Biochemist: A glutamine on one of the target's strands touches both chains of this antibody Fv. The target is a putative bacterial pterin-4-alpha-carbinolamine dehydratase.

Its sequence is: MAALLSDIEIQRMLGKISGWSRKGDTITKTFQFKDFLSAIDFVGGVSGVAEKANHHPDIDIRYNKVTFTLSTHSESGITQKDLDMAAQIDHVLETQPPV

The starting Fv is: VH: EVQLVESGGGLVQPGGSLRLSCAASGFTLGSHEMNWVRQAPGKGLEWVGEIRQLLGKITTHYAESVKGRFTISRDDSKNSLYLQMNSLKTEDTAVYYCARLWGVIDIEDNKPLGEGPWGQGTTVTVSS VL: DIVMTQTPLSLSVTPGQPASISCKSSQSLVNEGGDNSLNWVLQKPGQSPQRLIYEASNRDSGVPDRFSGSGSGTDFTLKISRVEAEDVGVYYCMQDLDLPTFGQGTKLEIK

The predicted pose of the binder on its target:
Amino acid sequence: MAALLSDIEIQRMLGKISGWSRKGDTITKTFQFKDFLSAIDFVGGVSGVAEKANHHPDIDIRYNKVTFTLSTHSESGITQKDLDMAAQIDHVLETQPPV
Amino acid sequence: EVQLVESGGGLVQPGGSLRLSCAASGFTLGSHEMNWVRQAPGKGLEWVGEIRQLLGKITTHYAESVKGRFTISRDDSKNSLYLQMNSLKTEDTAVYYCARLWGVIDIEDNKPLGEGPWGQGTTVTVSS
Amino acid sequence: DIVMTQTPLSLSVTPGQPASISCKSSQSLVNEGGDNSLNWVLQKPGQSPQRLIYEASNRDSGVPDRFSGSGSGTDFTLKISRVEAEDVGVYYCMQDLDLPTFGQGTKLEIK
Repeated sequence: MAALLSDIEIQRMLGKISGWSRKGDTITKTFQFKDFLSAIDFVGGVSGVAEKANHHPDIDIRYNKVTFTLSTHSESGITQKDLDMAAQIDHVLETQPPV
Repeated sequence: EVQLVESGGGLVQPGGSLRLSCAASGFTLGSHEMNWVRQAPGKGLEWVGEIRQLLGKITTHYAESVKGRFTISRDDSKNSLYLQMNSLKTEDTAVYYCARLWGVIDIEDNKPLGEGPWGQGTTVTVSS
Repeated sequence: DIVMTQTPLSLSVTPGQPASISCKSSQSLVNEGGDNSLNWVLQKPGQSPQRLIYEASNRDSGVPDRFSGSGSGTDFTLKISRVEAEDVGVYYCMQDLDLPTFGQGTKLEIK
């Protein structure tokens, strides 16, 4: 069970990660890739991590740009699950694709 | 620290073969697009070819000047790339660099993530 | 292939003076996302190349703000507002819209 984070807690946690910003009850980040296939490959990597964590971002893909939006709908706001997923999404860039 | 180190250059006769290696450290090859770029003596930079692995698929592309003679490969267990050069010509004489030419961009910071590096280069001389 | 043409091929500049390098492509470098796929690369004497500018106008990390890129489509410019001794080397424009190609290079020297 994840508890809602306070505004101060969210601010501190966002200061520890790069490029994620708060928009109301969500946090969001946009990545730009070289081309569409690179963007899709990245989304594939994130989908595996999200499924394993049973916590899924909203994903918007515009050619080579991918925007992730995170919130905890059952709590109507931002929880530690959202911040943990944000860090895991950032980490996918360092993971080798499956053979 | 992110590094690329080329090796395997040397002197070879026209028609010969040579294999260059590029060892990556500080990052994994992963889905990065990796490139070979060369520089002939007194000349500018010339792109040679690329290799990518995306969605489980390896693709390669080559400059017309080397197509059919050069082959790029990778060995993920050694985090390394290779350039196999066959049927070498005198115009293939150059310093050969491996490079990561493009990185992911974090739009909000307008800042490349994982761009570069270029290696230090390895010299190939093709002459009688 | 996309042909990249640089002018001038050589510059000799007094320290503290500005420098300007032009790069023209044989076709538009605007990609499907609306960005210009044009890079500027510097090779200092005895060193490996390194990128200075990506997407026509964005400086890479650690690149001094006296370097600026501009242009769109087929016409691009690199400017150095005040040339310093450490700026000597060969400057290349490079497109990565398609299979990468480089301009001929512009050698910058201090006079």

Structural biologist: That glutamine is Q32. Target residues take no prefix, H: and L: mark the heavy and light chains, and numbering is sequential along each chain. Every structure, gain, loss and unchanged result here is computed rather than measured.

Biochemist: What comes of the first step, H:L55→Y with L:E55→H?

Structural biologist: The pair is predicted to diminish binding. H:L55 originally lies against I40 and D41, and L:E55 hydrogen-bonds to Q32. The variant cannot be placed reliably, so neither replacement can be singled out.

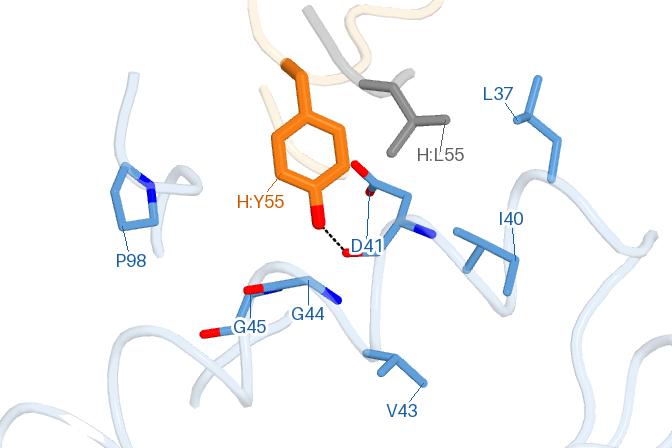
H:L55→Y near L37, I40 and D41, with the old side chain gray, the new one orange and target residues blue. Each close-up shows one of several predicted models, with close polar atoms joined by dashes; the text goes by what most predictions agree on, which may be fewer bonds.

Biochemist: And L:E32→V?

Structural biologist: It is predicted to be deleterious. The glutamate rests against Y63. Shorter, branched valine may not reach that ring, though the new binding geometry is uncertain.

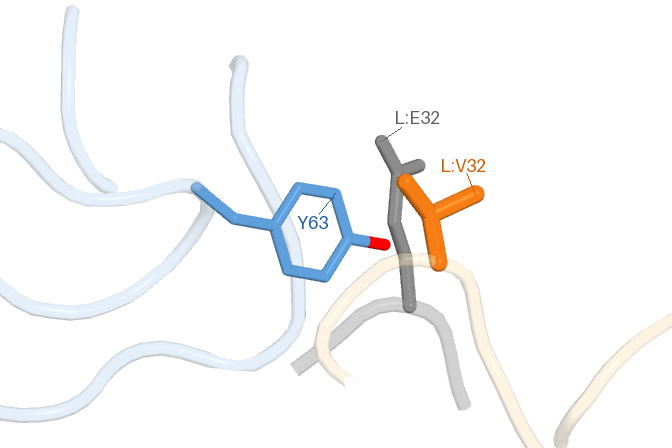
L:E32→V beside Y63.

Biochemist: What about H:Q53→K with H:W102→Y?

Structural biologist: The prediction is neutral. Position H:53 trades glancing contact with P98 and V99 for a brush with D41. In CDR-H3, tryptophan covers Q32, F33 and K34, while tyrosine keeps only K34, suggesting the larger ring is dispensable.

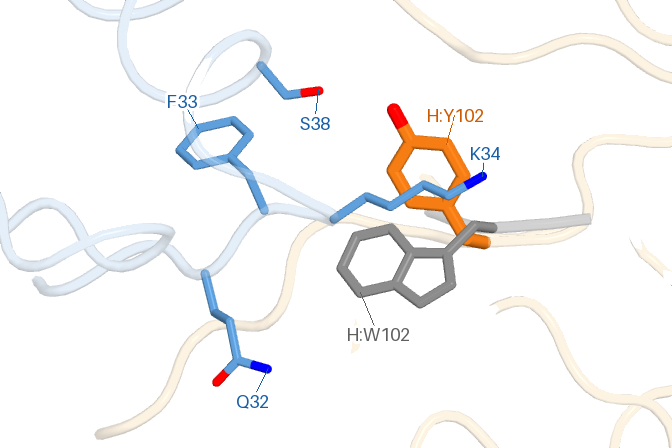
H:W102→Y with Q32, F33 and K34.

Biochemist: How do H:T28→I and H:D109→N fare?

Structural biologist: They are predicted to boost binding, and the variant becomes the running best. In CDR-H1, threonine's hydrogen bond to the E94 backbone gives way to isoleucine packing against T95. H:N109 loses aspartate's hydrogen bond to S18, while H:L113 gains contact with F31. Added nonpolar contact may outweigh the lost bonds, but the credit belongs to the pair.

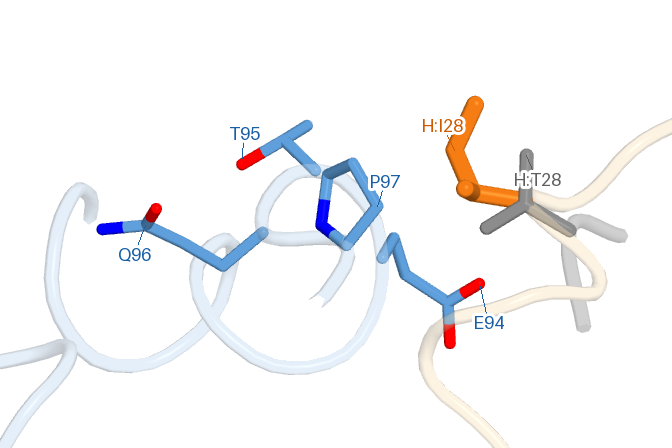
H:T28→I near E94, T95 and Q96.

Biochemist: What happens with H:N109→L and L:D35→E?

Structural biologist: Predicted binding holds steady, so neither is kept. Leucine settles against G19, which asparagine only grazes. L:E35 keeps the K65 salt bridge and hydrogen-bonds to N64 instead of Q32. H:D106 also loses its packing against K29, so gains and losses may cancel.

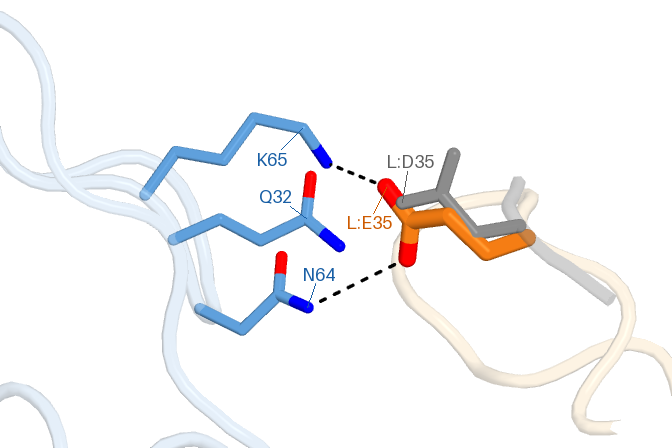
L:D35→E among Q32, N64 and K65.

Biochemist: And H:V104→L with L:E32→D?

Structural biologist: This step is predicted to be deleterious. H:V104 nestles against F31, F33 and L93, whereas leucine misses L93. L:D32 still meets Y63. Elsewhere, H:I28 gains E94 and H:S31 gains L93, but L:D35 loses its bond to Q32. Leucine may fit the hydrophobic patch less well, although its effect is not isolated.

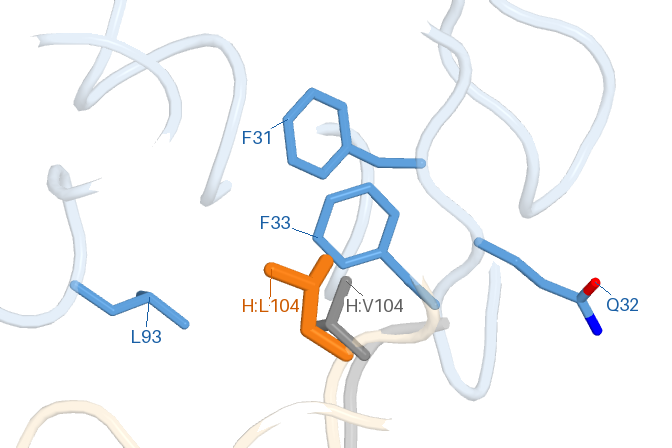
H:V104→L with F31, F33 and L93.

Biochemist: What does H:Q53→K do alone?

Structural biologist: It is predicted to be neutral. In the running best, glutamine leans on P98, while lysine finds no lasting partner. That contact apparently contributes little.

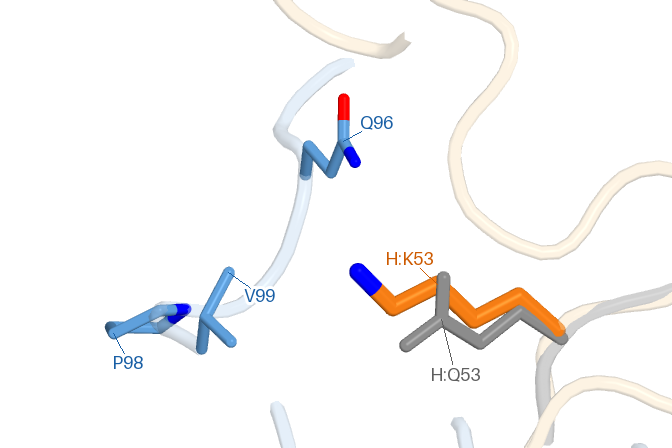
H:Q53→K near Q96, P98 and V99.

Biochemist: And L:D35→E alone?

Structural biologist: Computed binding is essentially unchanged. Glutamate again lies against Q32, moves its hydrogen bond to N64 and preserves the K65 salt bridge. Either acid seems to suit this lysine.

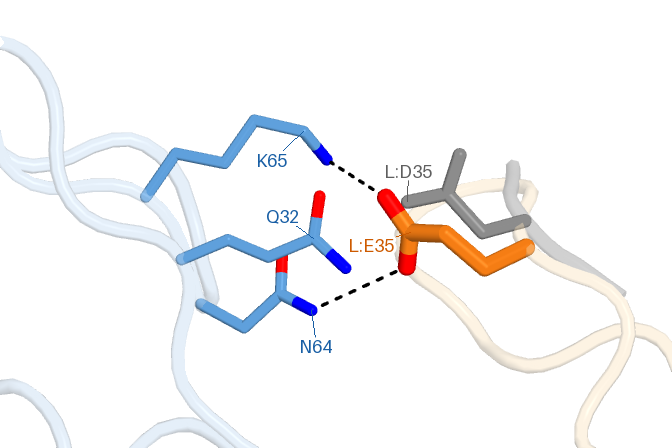
L:D35→E beside Q32, N64 and K65.

Biochemist: How about H:Q53→N?

Structural biologist: That too is predicted to be neutral. Asparagine leaves P98 and just skims D41, and H:L113 loses F31. Neither lost contact appears essential.

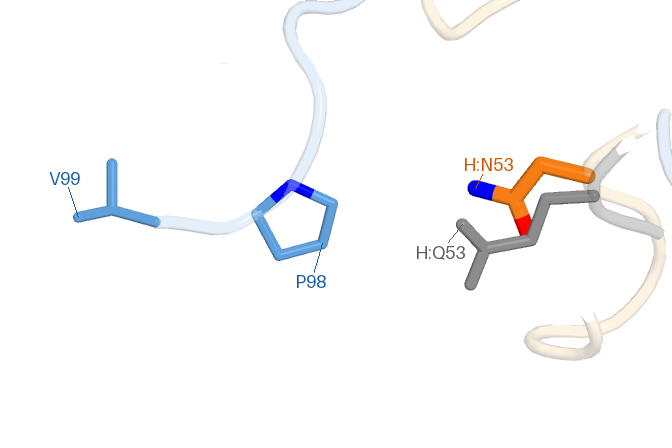
H:Q53→N near P98 and V99.

Biochemist: What follows from H:D106→P?

Structural biologist: It is predicted to diminish binding. Aspartate forms a salt bridge with K29, and the proline variant has no dependable bound model. The neighbours H:I105 and H:I107 pair their backbones with Q32 and T30, like an added strand. Proline's constrained backbone could disrupt that pairing.

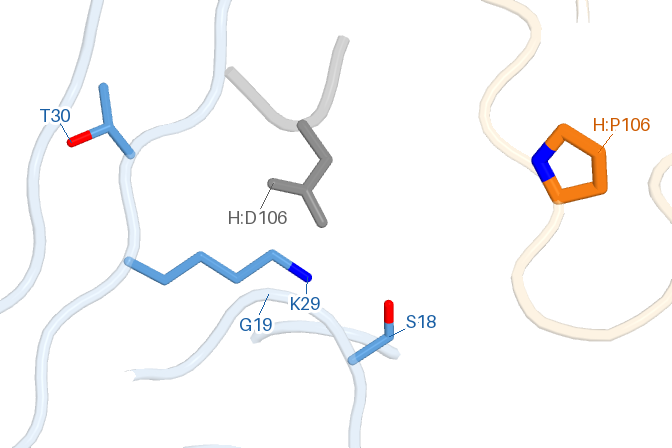
H:D106→P, laid onto the earlier design's pose, near K29 and T30.

Biochemist: And H:R52→T?

Structural biologist: It is predicted to be strongly deleterious. This CDR-H2 arginine forms a salt bridge with the target's D35 and a hydrogen bond with S38. Short, uncharged threonine presumably cannot reproduce them, though the variant's placement is unresolved.

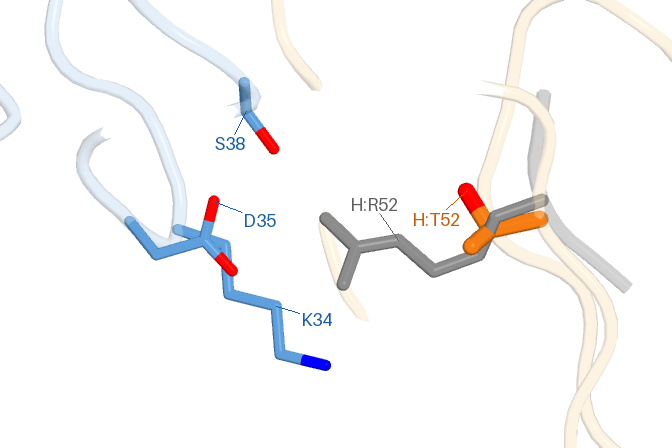
H:R52→T with K34, D35 and S38.

Biochemist: What about H:W102→N with H:N109→Q?

Structural biologist: Together they are predicted to make little difference. H:N102 gives up tryptophan's broad contact and merely brushes K34, while H:Q109 reaches further, hydrogen-bonding to S18 and resting on G19. The effects could offset each other, or both be small.

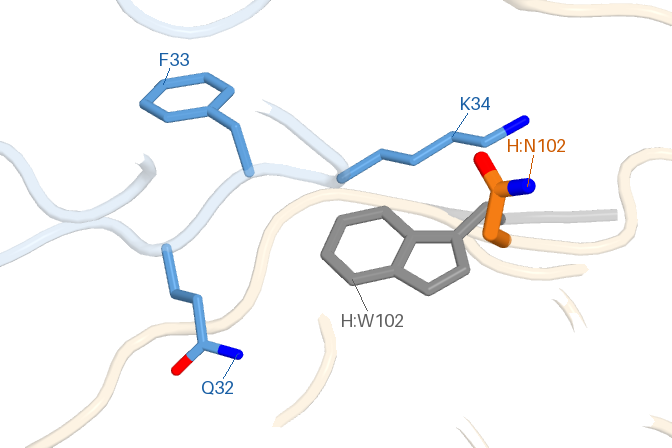
H:W102→N beside Q32, F33 and K34.

Biochemist: How do H:L54→I and L:D35→H turn out?

Structural biologist: They are predicted to diminish binding sharply. H:L54 sits on the helix at L37 and D41, and L:D35 engages Q32 and K65. Altered branching might spoil the helix fit, and histidine removes the charge facing K65. Without a trustworthy complex, either explanation remains possible.

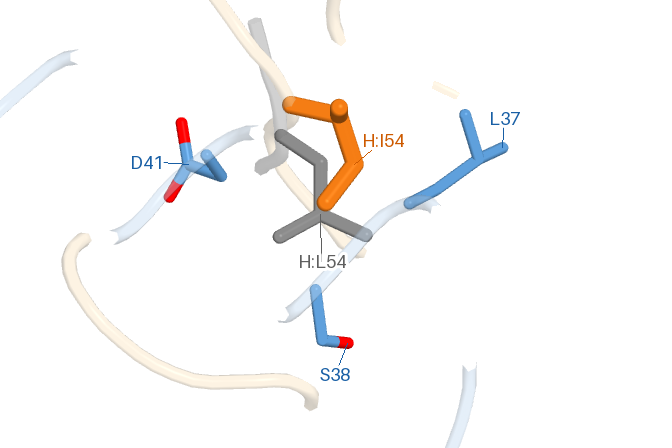
H:L54→I near L37, S38 and D41.

Biochemist: And H:D106→V with H:N109→L?

Structural biologist: This pair is predicted to boost binding greatly, and both enter the running best. Valine gives up the salt bridge but lies against K29 and F31, and leucine covers S18 and G19. H:E108 now meets K29 and hydrogen-bonds to T30, although H:I107 loses K65 and H:L113 loses F31. Valine favors extended backbones, so it may steady the strand pairing. The same leucine appears in an earlier neutral step, which points toward valine or the combination, but valine is never tried alone.

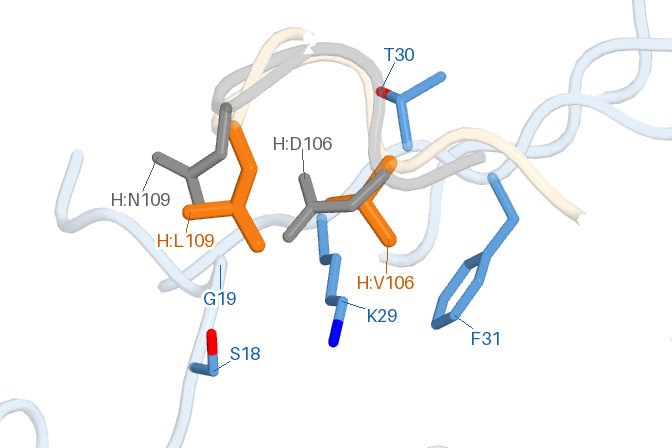
H:D106→V and H:N109→L with S18, G19, K29, T30 and F31.

Biochemist: What comes of H:W102→R with L:G33→I?

Structural biologist: The prediction is a steep loss of binding. Arginine contacts only K34, while isoleucine presses against Y63 and K65, which glycine scarcely reaches. Positive charge beside K34 may be repulsive, or losing glycine may strain CDR-L1.

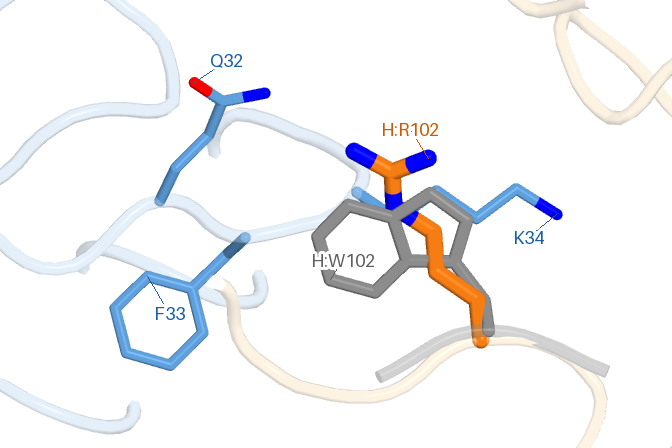
H:W102→R near Q32, F33 and K34.

Biochemist: And H:G116→L?

Structural biologist: It is predicted to be beneficial and is carried forward. Neither residue makes sustained contact with the target, so the contacts do not explain the gain.

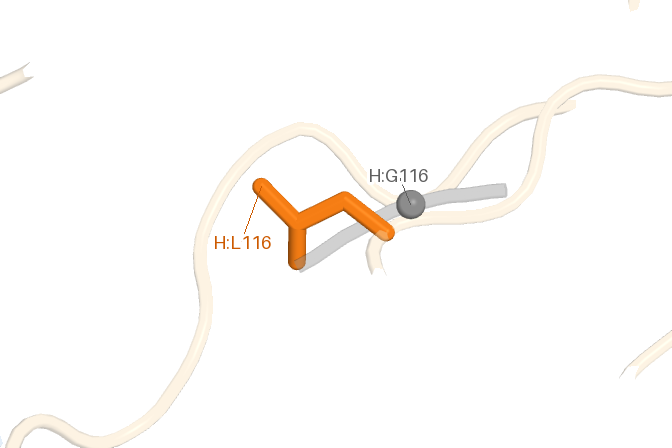
H:G116→L, with no target residue close enough to draw.

Biochemist: Which design is best overall?

Structural biologist: The one carrying H:T28→I, H:D106→V, H:D109→L and H:G116→L. It is predicted to bind far better than the start, with a confidently modelled interface.

Its sequence is: VH: EVQLVESGGGLVQPGGSLRLSCAASGFILGSHEMNWVRQAPGKGLEWVGEIRQLLGKITTHYAESVKGRFTISRDDSKNSLYLQMNSLKTEDTAVYYCARLWGVIVIELNKPLGELPWGQGTTVTVSS VL: DIVMTQTPLSLSVTPGQPASISCKSSQSLVNEGGDNSLNWVLQKPGQSPQRLIYEASNRDSGVPDRFSGSGSGTDFTLKISRVEAEDVGVYYCMQDLDLPTFGQGTKLEIK

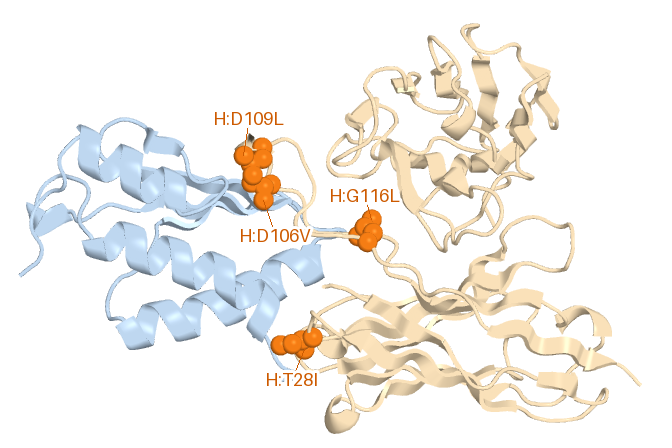
The final complex, with the target pale blue, the binder pale orange and side chains that differ from the start as orange spheres.

Biochemist: So what does this target want from a binder?

Structural biologist: The predictions favor a CDR-H3 whose backbone pairs with T30 and Q32 through H:I105 and H:I107. Around that pairing they favor compact valines at H:104 and H:106, H:E108 bonding to T30, and leucine at H:109 over S18 and G19.

They also favor keeping the leucines at H:54 and H:55 against the helix, glutamate at L:32 against Y63, and complementary charges: H:R52 for D35, H:E33 for K34, and an acid at L:35 for K65. Position H:53 accepts several polar residues, and H:102 appears to tolerate smaller uncharged ones.

They disfavor proline at H:106, threonine at H:52 and valine at L:32. Less certainly, because the evidence comes from paired replacements, they argue against extra bulk at H:55 or H:104, positive charge at H:102 and losing the acid that faces K65.